The target is a type II toxin-antitoxin system VapC family toxin from Acidobacteriota.

Target sequence: MKQLFVDTSGWLALLNKADALHAAATKTYGERFAAGWDVVTHDGILLEVGNGLSSVRLRHHAVSWKERLATSAHVTVISLSVELHEAGWQLYAARPDKNWSLVDCISFVLMQEHNLTEALTADHHFEQAGFSKLL

Starting nanobody, numbered sequentially: EVQLVESGGGLVQPGGSLRLSCAASGGTSGYIYMGWFRQAPGKEREFVAAIKWSDGSTAYADSVKGRFTISADNSKNTAYLQMNSLKPEDTAVYYCAKFDFSDYNDWGQGTLVTVSS

Co-folded model of the target and the binder:
């Protein structure tokens, strides 16, 4: 099954017309949509997107997006189980040589567990971790 | 439930122009994007263009950028694809679909565009 992981930077690029990567993100997402891909993200990403759009001017984008995700047949939001959260911390601790955030580490663990290789992200840490960075 | 119907396809010579329409019934308030896609015989369906209903922002596949223009008319609940400088490689069945994070990819019948001398 073909599944695209989308992280915080990917969602922000899709949701905000003013983002420099908005057109590129929309094109890449559309290409995967046309090819029948599903989308995977996780609750840690939702927290970051919600926080990133929390100003009075932008908040409605986050609310509308969250409502659309709740009814989606194509987007799976993975809950942060105790096991996933702990595994993310273990990776975080194991790589003191990297600038990977805890949310990055959770994403990498999740991607490995679900055999995902491609991420809609502008974050070069995904390439460092061995994944394809699509923005 | 929103239904999308494509129209406007036909036979046109290379270098010609054609305008496709995507009419939405049941309203458009739930859409983030309306997208055009195409599929040539024996090939995968590919992205052509998208427009965000609320603010008019657009995105295009590299192969059509500069030749195709997507637009929307909210008063008619309709999106359009103006196709100029058509080439034989543009020959395909063209589909419109809502293109957001929440819904099905129920592809309709499409509208056939043939570019041939």
């Amino acid at each position: 099954m073909k599944q695209l992981f989308v992280d915080t930077s990917g969602w922000l690029a899709l949701l905000n017309k003013a983002d420099a990567l908005h057109a590129a993100a929309t094109k890449t997402y559309g290409e995967r949509f046309a090819a029948g891909w599903d989308v995977v993200t996780h609750d840690g990403i939702l927290l970051e997107v919600g926080n990133g759009l929390s100003s009075v001017r932008l908040r409605h984008h986050a609310v509308s997006w969250k409502e659309r995700l709740a009814t989606s047949a194509h987007v799976t939001v993975i809950s942060l189980s105790v096991e996933l959260h702990e595994a993310g911390w273990q990776l975080y601790a194991a790589r003191p040589d990297k600038n990977w955030s805890l949310v990055d580490c959770i994403s990498f663990v999740l991607m490995q567990e679900h055999n995902l290789t491609e991420a809609l992200t502008a974050d070069h840490h995904f390439e460092q971790a061995g994944f394809s960075k699509l923005l | 439930e929103v239904q999308l119907v494509e129209s406007g396809g036909g036979l046109v010579q290379p270098g010609g122009s054609l305008r496709l329409s995507c009419a939405a019934s049941g309203g458009t308030s739930g859409y983030i994007y309306m997208g055009w896609f195409r599929q040539a015989p024996g090939k995968e369906r590919e992205f052509v263009a998208a427009i965000k209903w609320s603010d008019g922002s657009t995105a295009y596949a590299d192969s059509v950028k500069g030749r195709f223009t997507i637009s929307a008319d909210n008063s008619k609940n309709t999106a359009y694809l103006q196709m100029n400088s058509l080439k034989p490689e543009d020959t395909a069945v063209y589909y419109c679909a809502k293109f957001d994070f929440s819904d099905y990819n129920d592809w309709g019948q499409g509208t056939l565009v043939t570019v041939s001398s």

All structures and changes in binding described here are computed predictions, unconfirmed by measurement.

## Variant 1

Would S102→R be expected to hurt the binder's grip on the target? Yes, predicted binding weakens. In CDR3, S102 rests against target R68. Arginine keeps that contact, adds target T71 and makes a backbone hydrogen bond to target S72. However, binder Y104 moves from target A73 to H74, and binder N105 leaves target F33, which may outweigh the gains. The starting design remains the parent sequence, the best so far and the basis for the next variant.

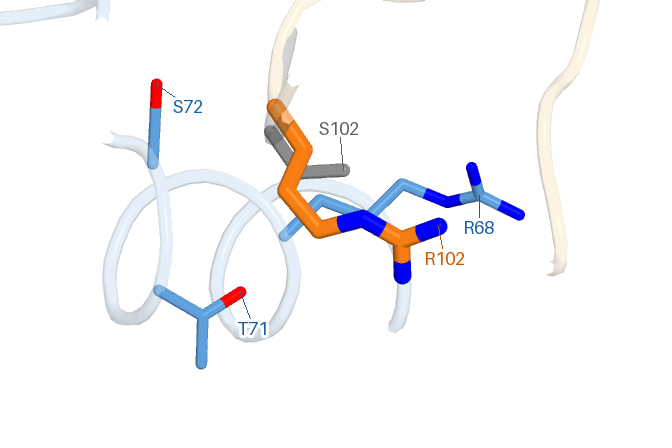
S102→R beside target R68, T71 and S72, with the old side chain gray, the new one orange and target residues blue. Throughout, dashed lines are the polar contacts of just the one model drawn; the text goes by what most predictions agree on, which may be fewer bonds.

## Variant 2

Is D100→Y + F101→I + Y104→M predicted to be affinity-enhancing, affinity-reducing or affinity-neutral? Strongly affinity-reducing. In the parent sequence, F101 lies among target W11, L14, L15, Y29 and W65, Y104 meets target A73, and D100 makes little contact. The variant cannot be placed reliably. Isoleucine may fill the hydrophobic patch less well than phenylalanine, but the replacements cannot be judged separately.

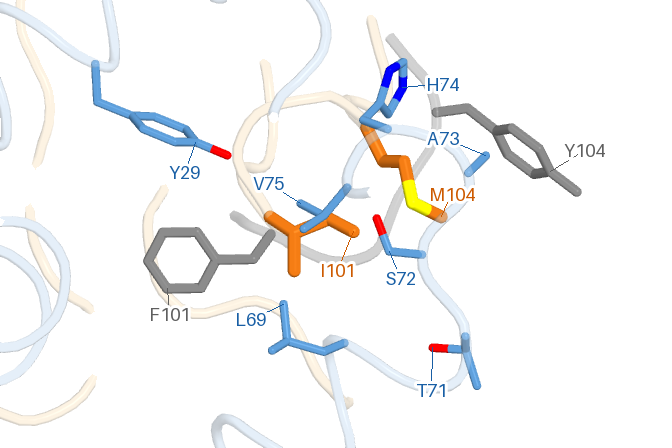
F101→I and Y104→M laid onto the parent sequence's pose, near target Y29, L69, A73 and H74.

## Variant 3

Is predicted binding enhanced by S102→T? No, it is greatly diminished. Serine lies against target R68, whereas threonine yields no dependable bound structure. Its branching next to the backbone may strain the loop, though there are no contacts to confirm this.

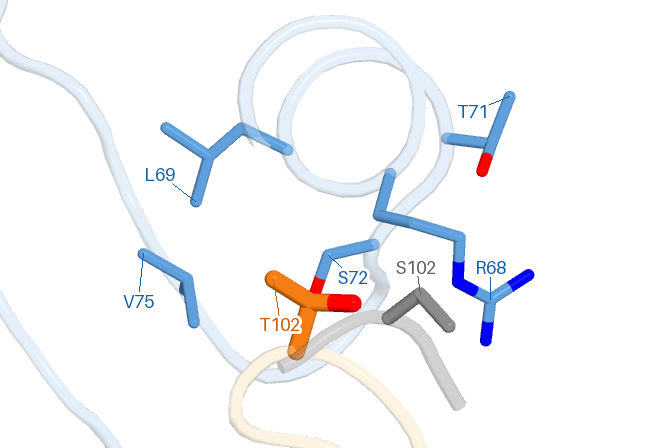
S102→T near target R68, T71 and S72.

## Variant 4

What is the computed verdict on D55→E? Beneficial, and this becomes the parent sequence. In CDR2, D55 touches target K17. Glutamate keeps the charge and that contact, and its extra length probably allows the new hydrogen bond to target H61. Binder G30 and D100 also engage target R68, while binder Y104 and N105 let go of target A73 and F33, respectively.

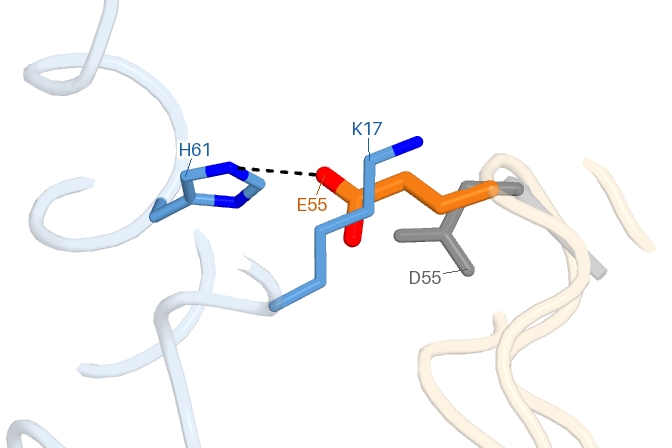
D55→E with target K17 and H61.

## Variant 5

Does I32→L + K52→L + E55→D sacrifice predicted binding strength? Yes, strength is lost. In CDR1, I32 sits against target R68, which leucine only grazes. In CDR2, leucine cannot supply K52's hydrogen bond to the backbone of target L15. D55 forms a salt bridge with target K17 but misses H61, and binder S57 loses its bond to target H22. Together, the missing hydrogen bonds plausibly explain the decline.

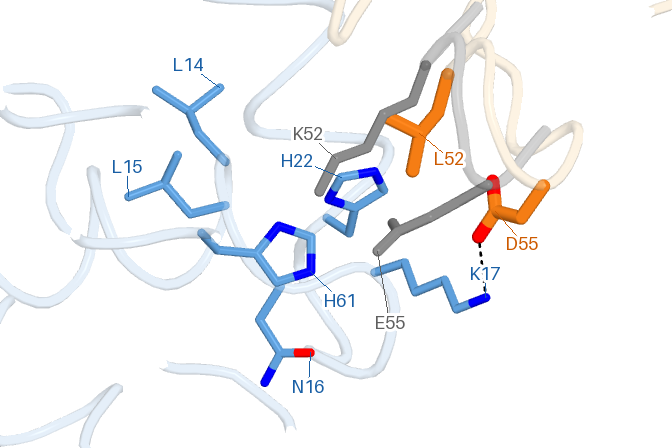
K52→L and E55→D near target L15, K17, H22 and H61.

## Variant 6

Would A59→G loosen the binder's modelled grip? Yes, severely. The methyl group of A59 in CDR2 nestles against target T26, and with glycine no reliable placement emerges. Losing that packing and making the backbone more flexible could both contribute.

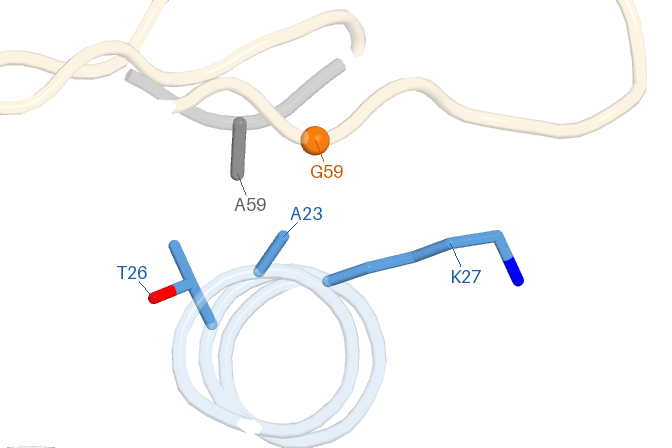
A59→G beside target A23, T26 and K27.

## Variant 7

Is K52→M + D100→L + S102→R expected to raise, lower or preserve affinity? It is expected to raise it greatly, and all three replacements join E55 in the parent sequence. M52 exchanges lysine's hydrogen bond for packing against target L15 and H61. L100 gives up aspartate's salt bridge with target R68 to lie against target L14 and Y29, with a backbone hydrogen bond to Y29. Position 102 leaves target R68 and S72, and the arginine lies along target F33 and H74, hydrogen bonding to H74.

Binder I32 also gains target W65 and binder E55 forms a salt bridge with target K17, while binder F101 leaves target L14 and Y29. Nonpolar side chains seem to suit this hydrophobic surface, but no single replacement can take the credit. S102→R was unfavorable alone, so its effect probably depends on its neighbors.

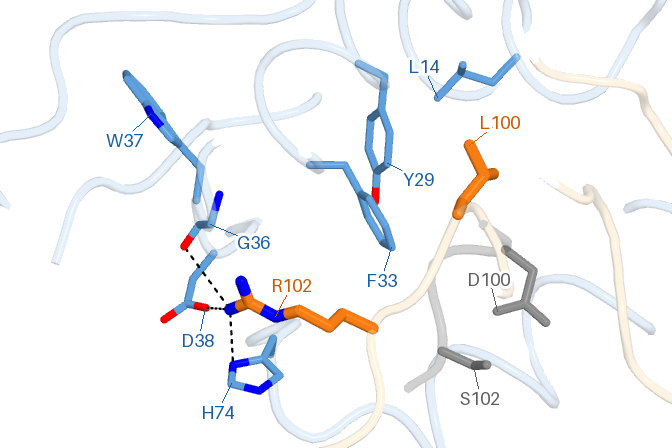
S102→R and D100→L near target L14, Y29, F33 and H74, with the old binder laid onto the new pose.

## Variant 8

Does M52→K + A59→R + F101→L enhance predicted binding? No, it falls sharply, and the binder's position becomes uncertain. In the parent sequence, M52 meets target L15 and H61, A59 meets target A23 and T26, and F101 sits among target W11, W65, R68, L69, S72 and V75. Leucine may underfill that pocket, arginine may crowd the helix, and lysine may forfeit methionine's packing.

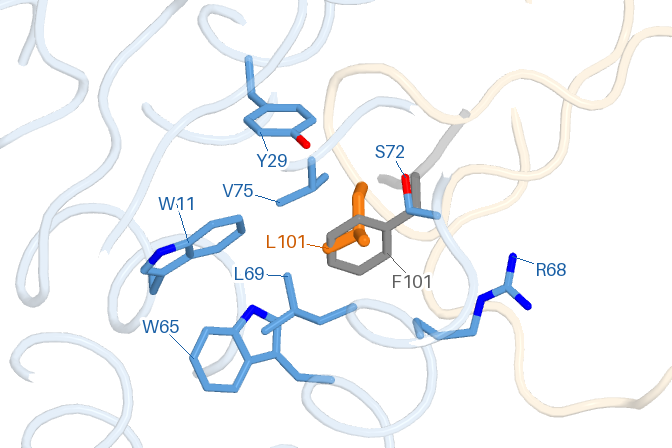
F101→L laid onto the parent sequence's pose, among target W11, W65, R68, L69 and V75.

## Variant 9

What verdict do the predictions give on R102→F? Highly detrimental. Arginine's packing against target F33 and H74 disappears, leaving a backbone hydrogen bond to H74, and binder F101 loses target S72. This site appears to suit a long, flexible side chain with a polar tip better than a rigid ring.

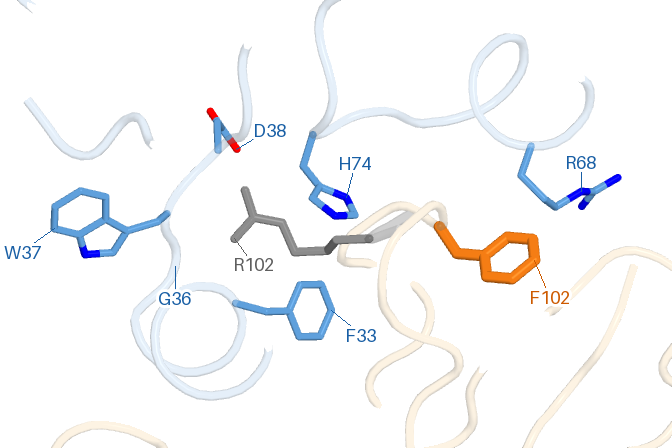
R102→F near target F33, W37 and H74.

## Variant 10

Does I32→W + A59→P + Y104→F cost modelled binding strength? Yes, a great deal. Position 32 moves from target S64 and W65 to L15, position 59 moves from target A23 and T26 to G30, and position 104 loses target H74. Binder M52's packing and E55's salt bridge also vanish. The bulky tryptophan or constrained proline may displace CDR2.

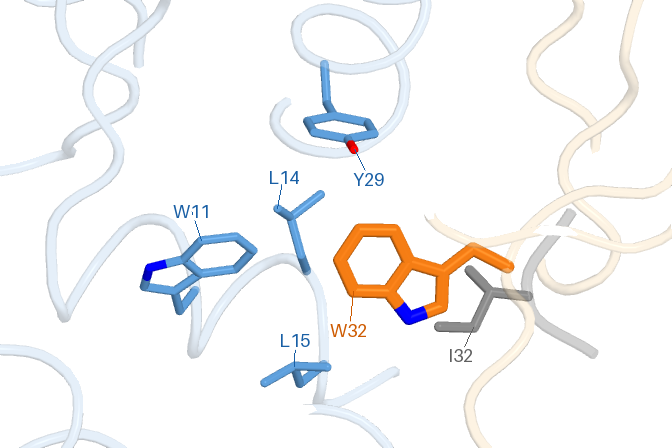
I32→W near target W11, L14, L15 and Y29, with the old binder laid onto the new pose.

## Variant 11

Would S54→T + T58→N + F99→D hurt the predicted grip? Yes, badly. Positions 54 and 58 stay at the margin of the interface. F99 in CDR3 covers target T26, Y29, G30 and F33, whereas aspartate turns to a salt bridge with target R68, and binder L100 loses target L14. Losing the aromatic cover is the likeliest cause, although it is not tested alone.

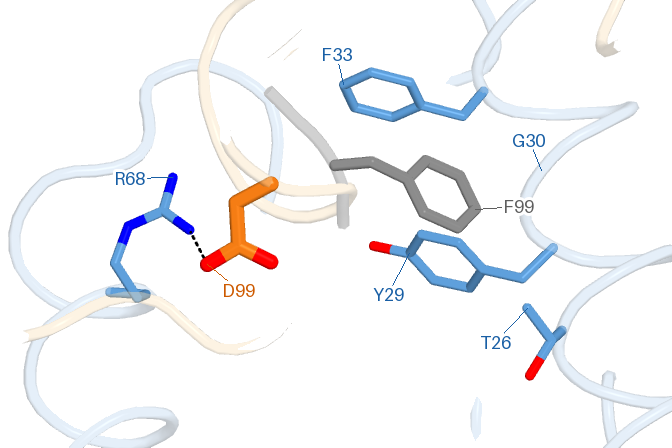
F99→D with target T26, Y29, G30, F33 and R68.

## Variant 12

Does T58→V count as affinity-enhancing, affinity-reducing or affinity-neutral? It is predicted to be roughly neutral, and the parent sequence keeps threonine. Either side chain merely brushes target A23, so the hydroxyl group probably contributes little.

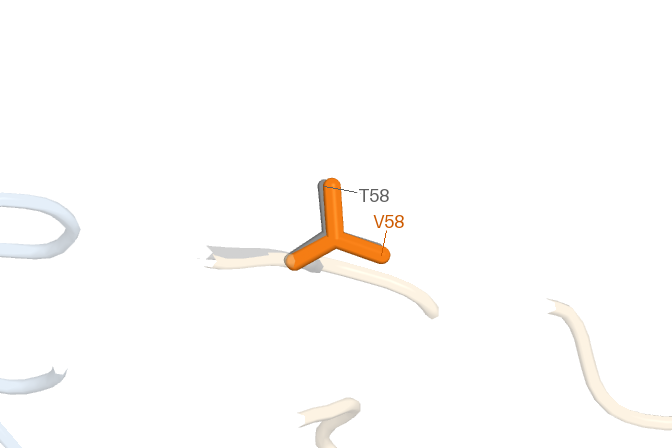
T58→V, with no target residue close enough to be drawn.

## Variant 13

Is computed binding enhanced by M52→F + E55→D + Y104→A? No, it is much diminished, and the binder shifts. Position 52 trades target L15 and H61 for H22 and T26, D55 lacks glutamate's bonds to target K17 and H61, and A104 loses target H74. Binder Y31 gains target R68, but binder Y33 loses its hydrogen bonds to target L14 and T26. The new contacts apparently fail to compensate.

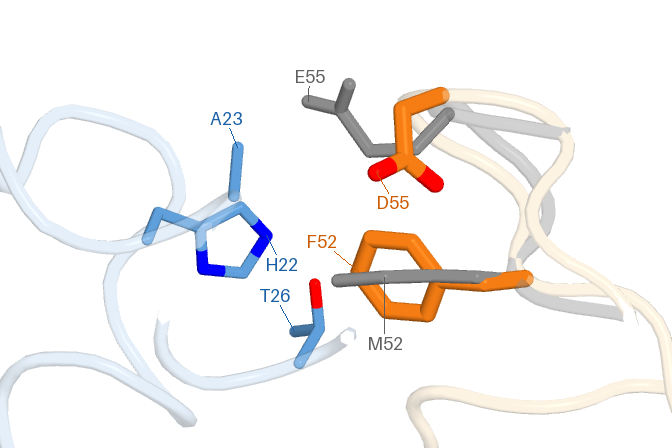
E55→D and M52→F near target H22, A23 and T26, with the old binder laid onto the new pose.

## Variant 14

What is the predicted verdict on A59→L + F99→L + Y104→F? Strongly detrimental. L59 meets target G30 instead of A23 and T26, L99 retains only target F33, and F104 loses target H74. The binder settles differently, and its Y33 again loses hydrogen bonds. More bulk at 59 and less at 99 may spoil the fit along this target helix.

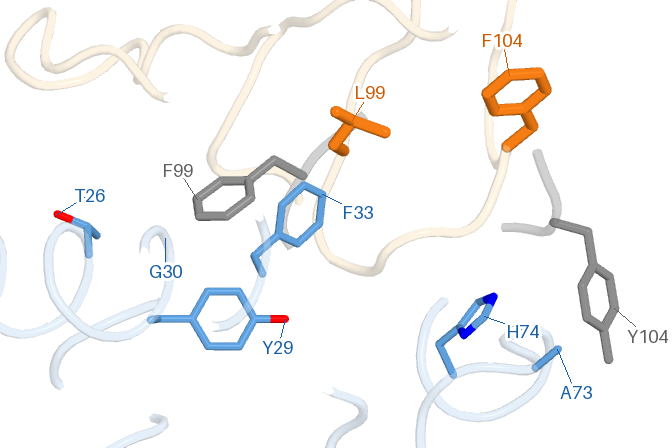
F99→L and Y104→F near target T26, Y29, F33 and H74.

## Variant 15

Does E55→D + L100→I + Y104→P sacrifice expected binding strength? Yes, heavily. D55 loses target K17 and H61, I100 keeps target Y29 but loses L14, and P104 leaves target H74. The binder moves, and its I32 exchanges target W65 for L14. A shorter acid and a more constrained CDR3 could both be responsible.

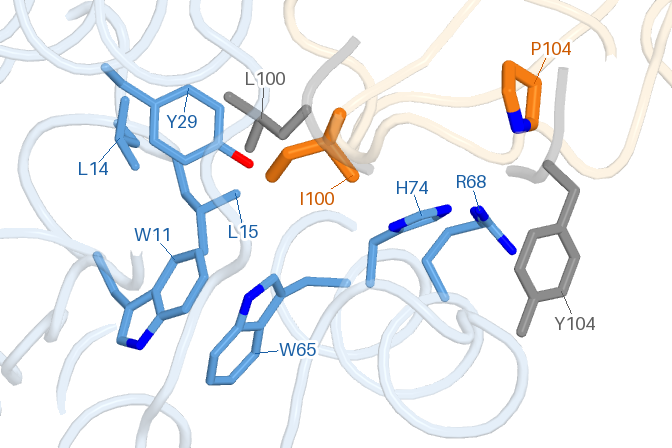
L100→I and Y104→P near target L14, Y29, R68 and H74.

## Variant 16

Would F99→W weaken the computed grip? Yes, by a wide margin. Tryptophan covers target T26, Y29, G30 and F33 as phenylalanine does, and binder R102 gains a backbone hydrogen bond to target S72. The contacts do not explain the loss.

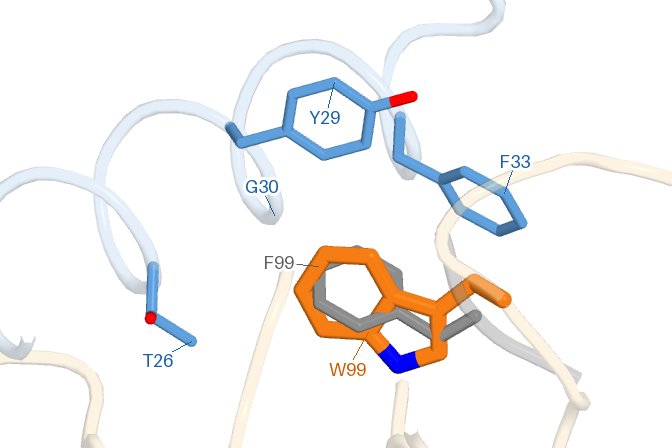
F99→W against target T26, Y29, G30 and F33.

## What the predictions favor

The best design carries K52→M + D55→E + D100→L + S102→R. It is predicted to bind far better than the start, with a confidently modelled interface.

Its sequence: EVQLVESGGGLVQPGGSLRLSCAASGGTSGYIYMGWFRQAPGKEREFVAAIMWSEGSTAYADSVKGRFTISADNSKNTAYLQMNSLKPEDTAVYYCAKFLFRDYNDWGQGTLVTVSS

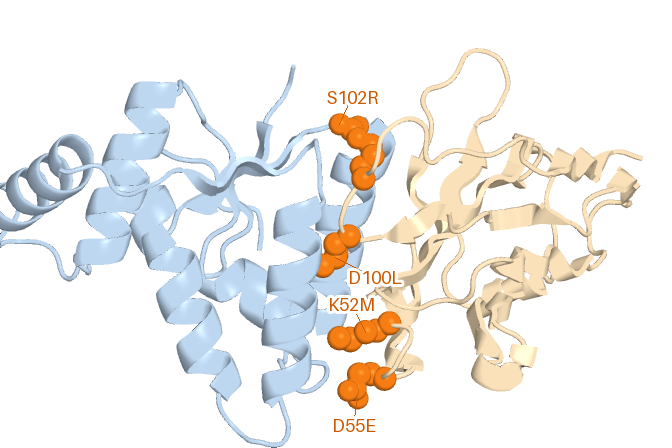
The whole final complex, with the target pale blue, the binder pale orange and side chains that differ from the start as orange spheres.

The predictions favor a hydrophobic center against the target's helices: phenylalanine at binder 99 over target T26, Y29, G30 and F33, leucine at 100 beside target L14 and Y29, and phenylalanine at 101 by target W11 and W65. Binder I32, M52 and the small A59 extend this surface, as do the framework aromatics F37, F47 and W107, which were never varied.

Around it, they favor polar side chains with reach: glutamate at 55 for target K17 and H61 and, alongside M52 and L100, arginine at 102 for target F33 and H74. Binder Y33 and S57 add hydrogen bonds, and binder D103 pairs with target R68. Position 58 tolerates valine.

The clearest things to avoid, each tested alone, are glycine at 59, tryptophan at 99, and threonine or phenylalanine at 102. The predictions also disfavor returning to aspartate at 55. Variants that replace I32, F101 or Y104, enlarge A59 or shrink F99 all fare worse too, though that evidence comes only from combined replacements.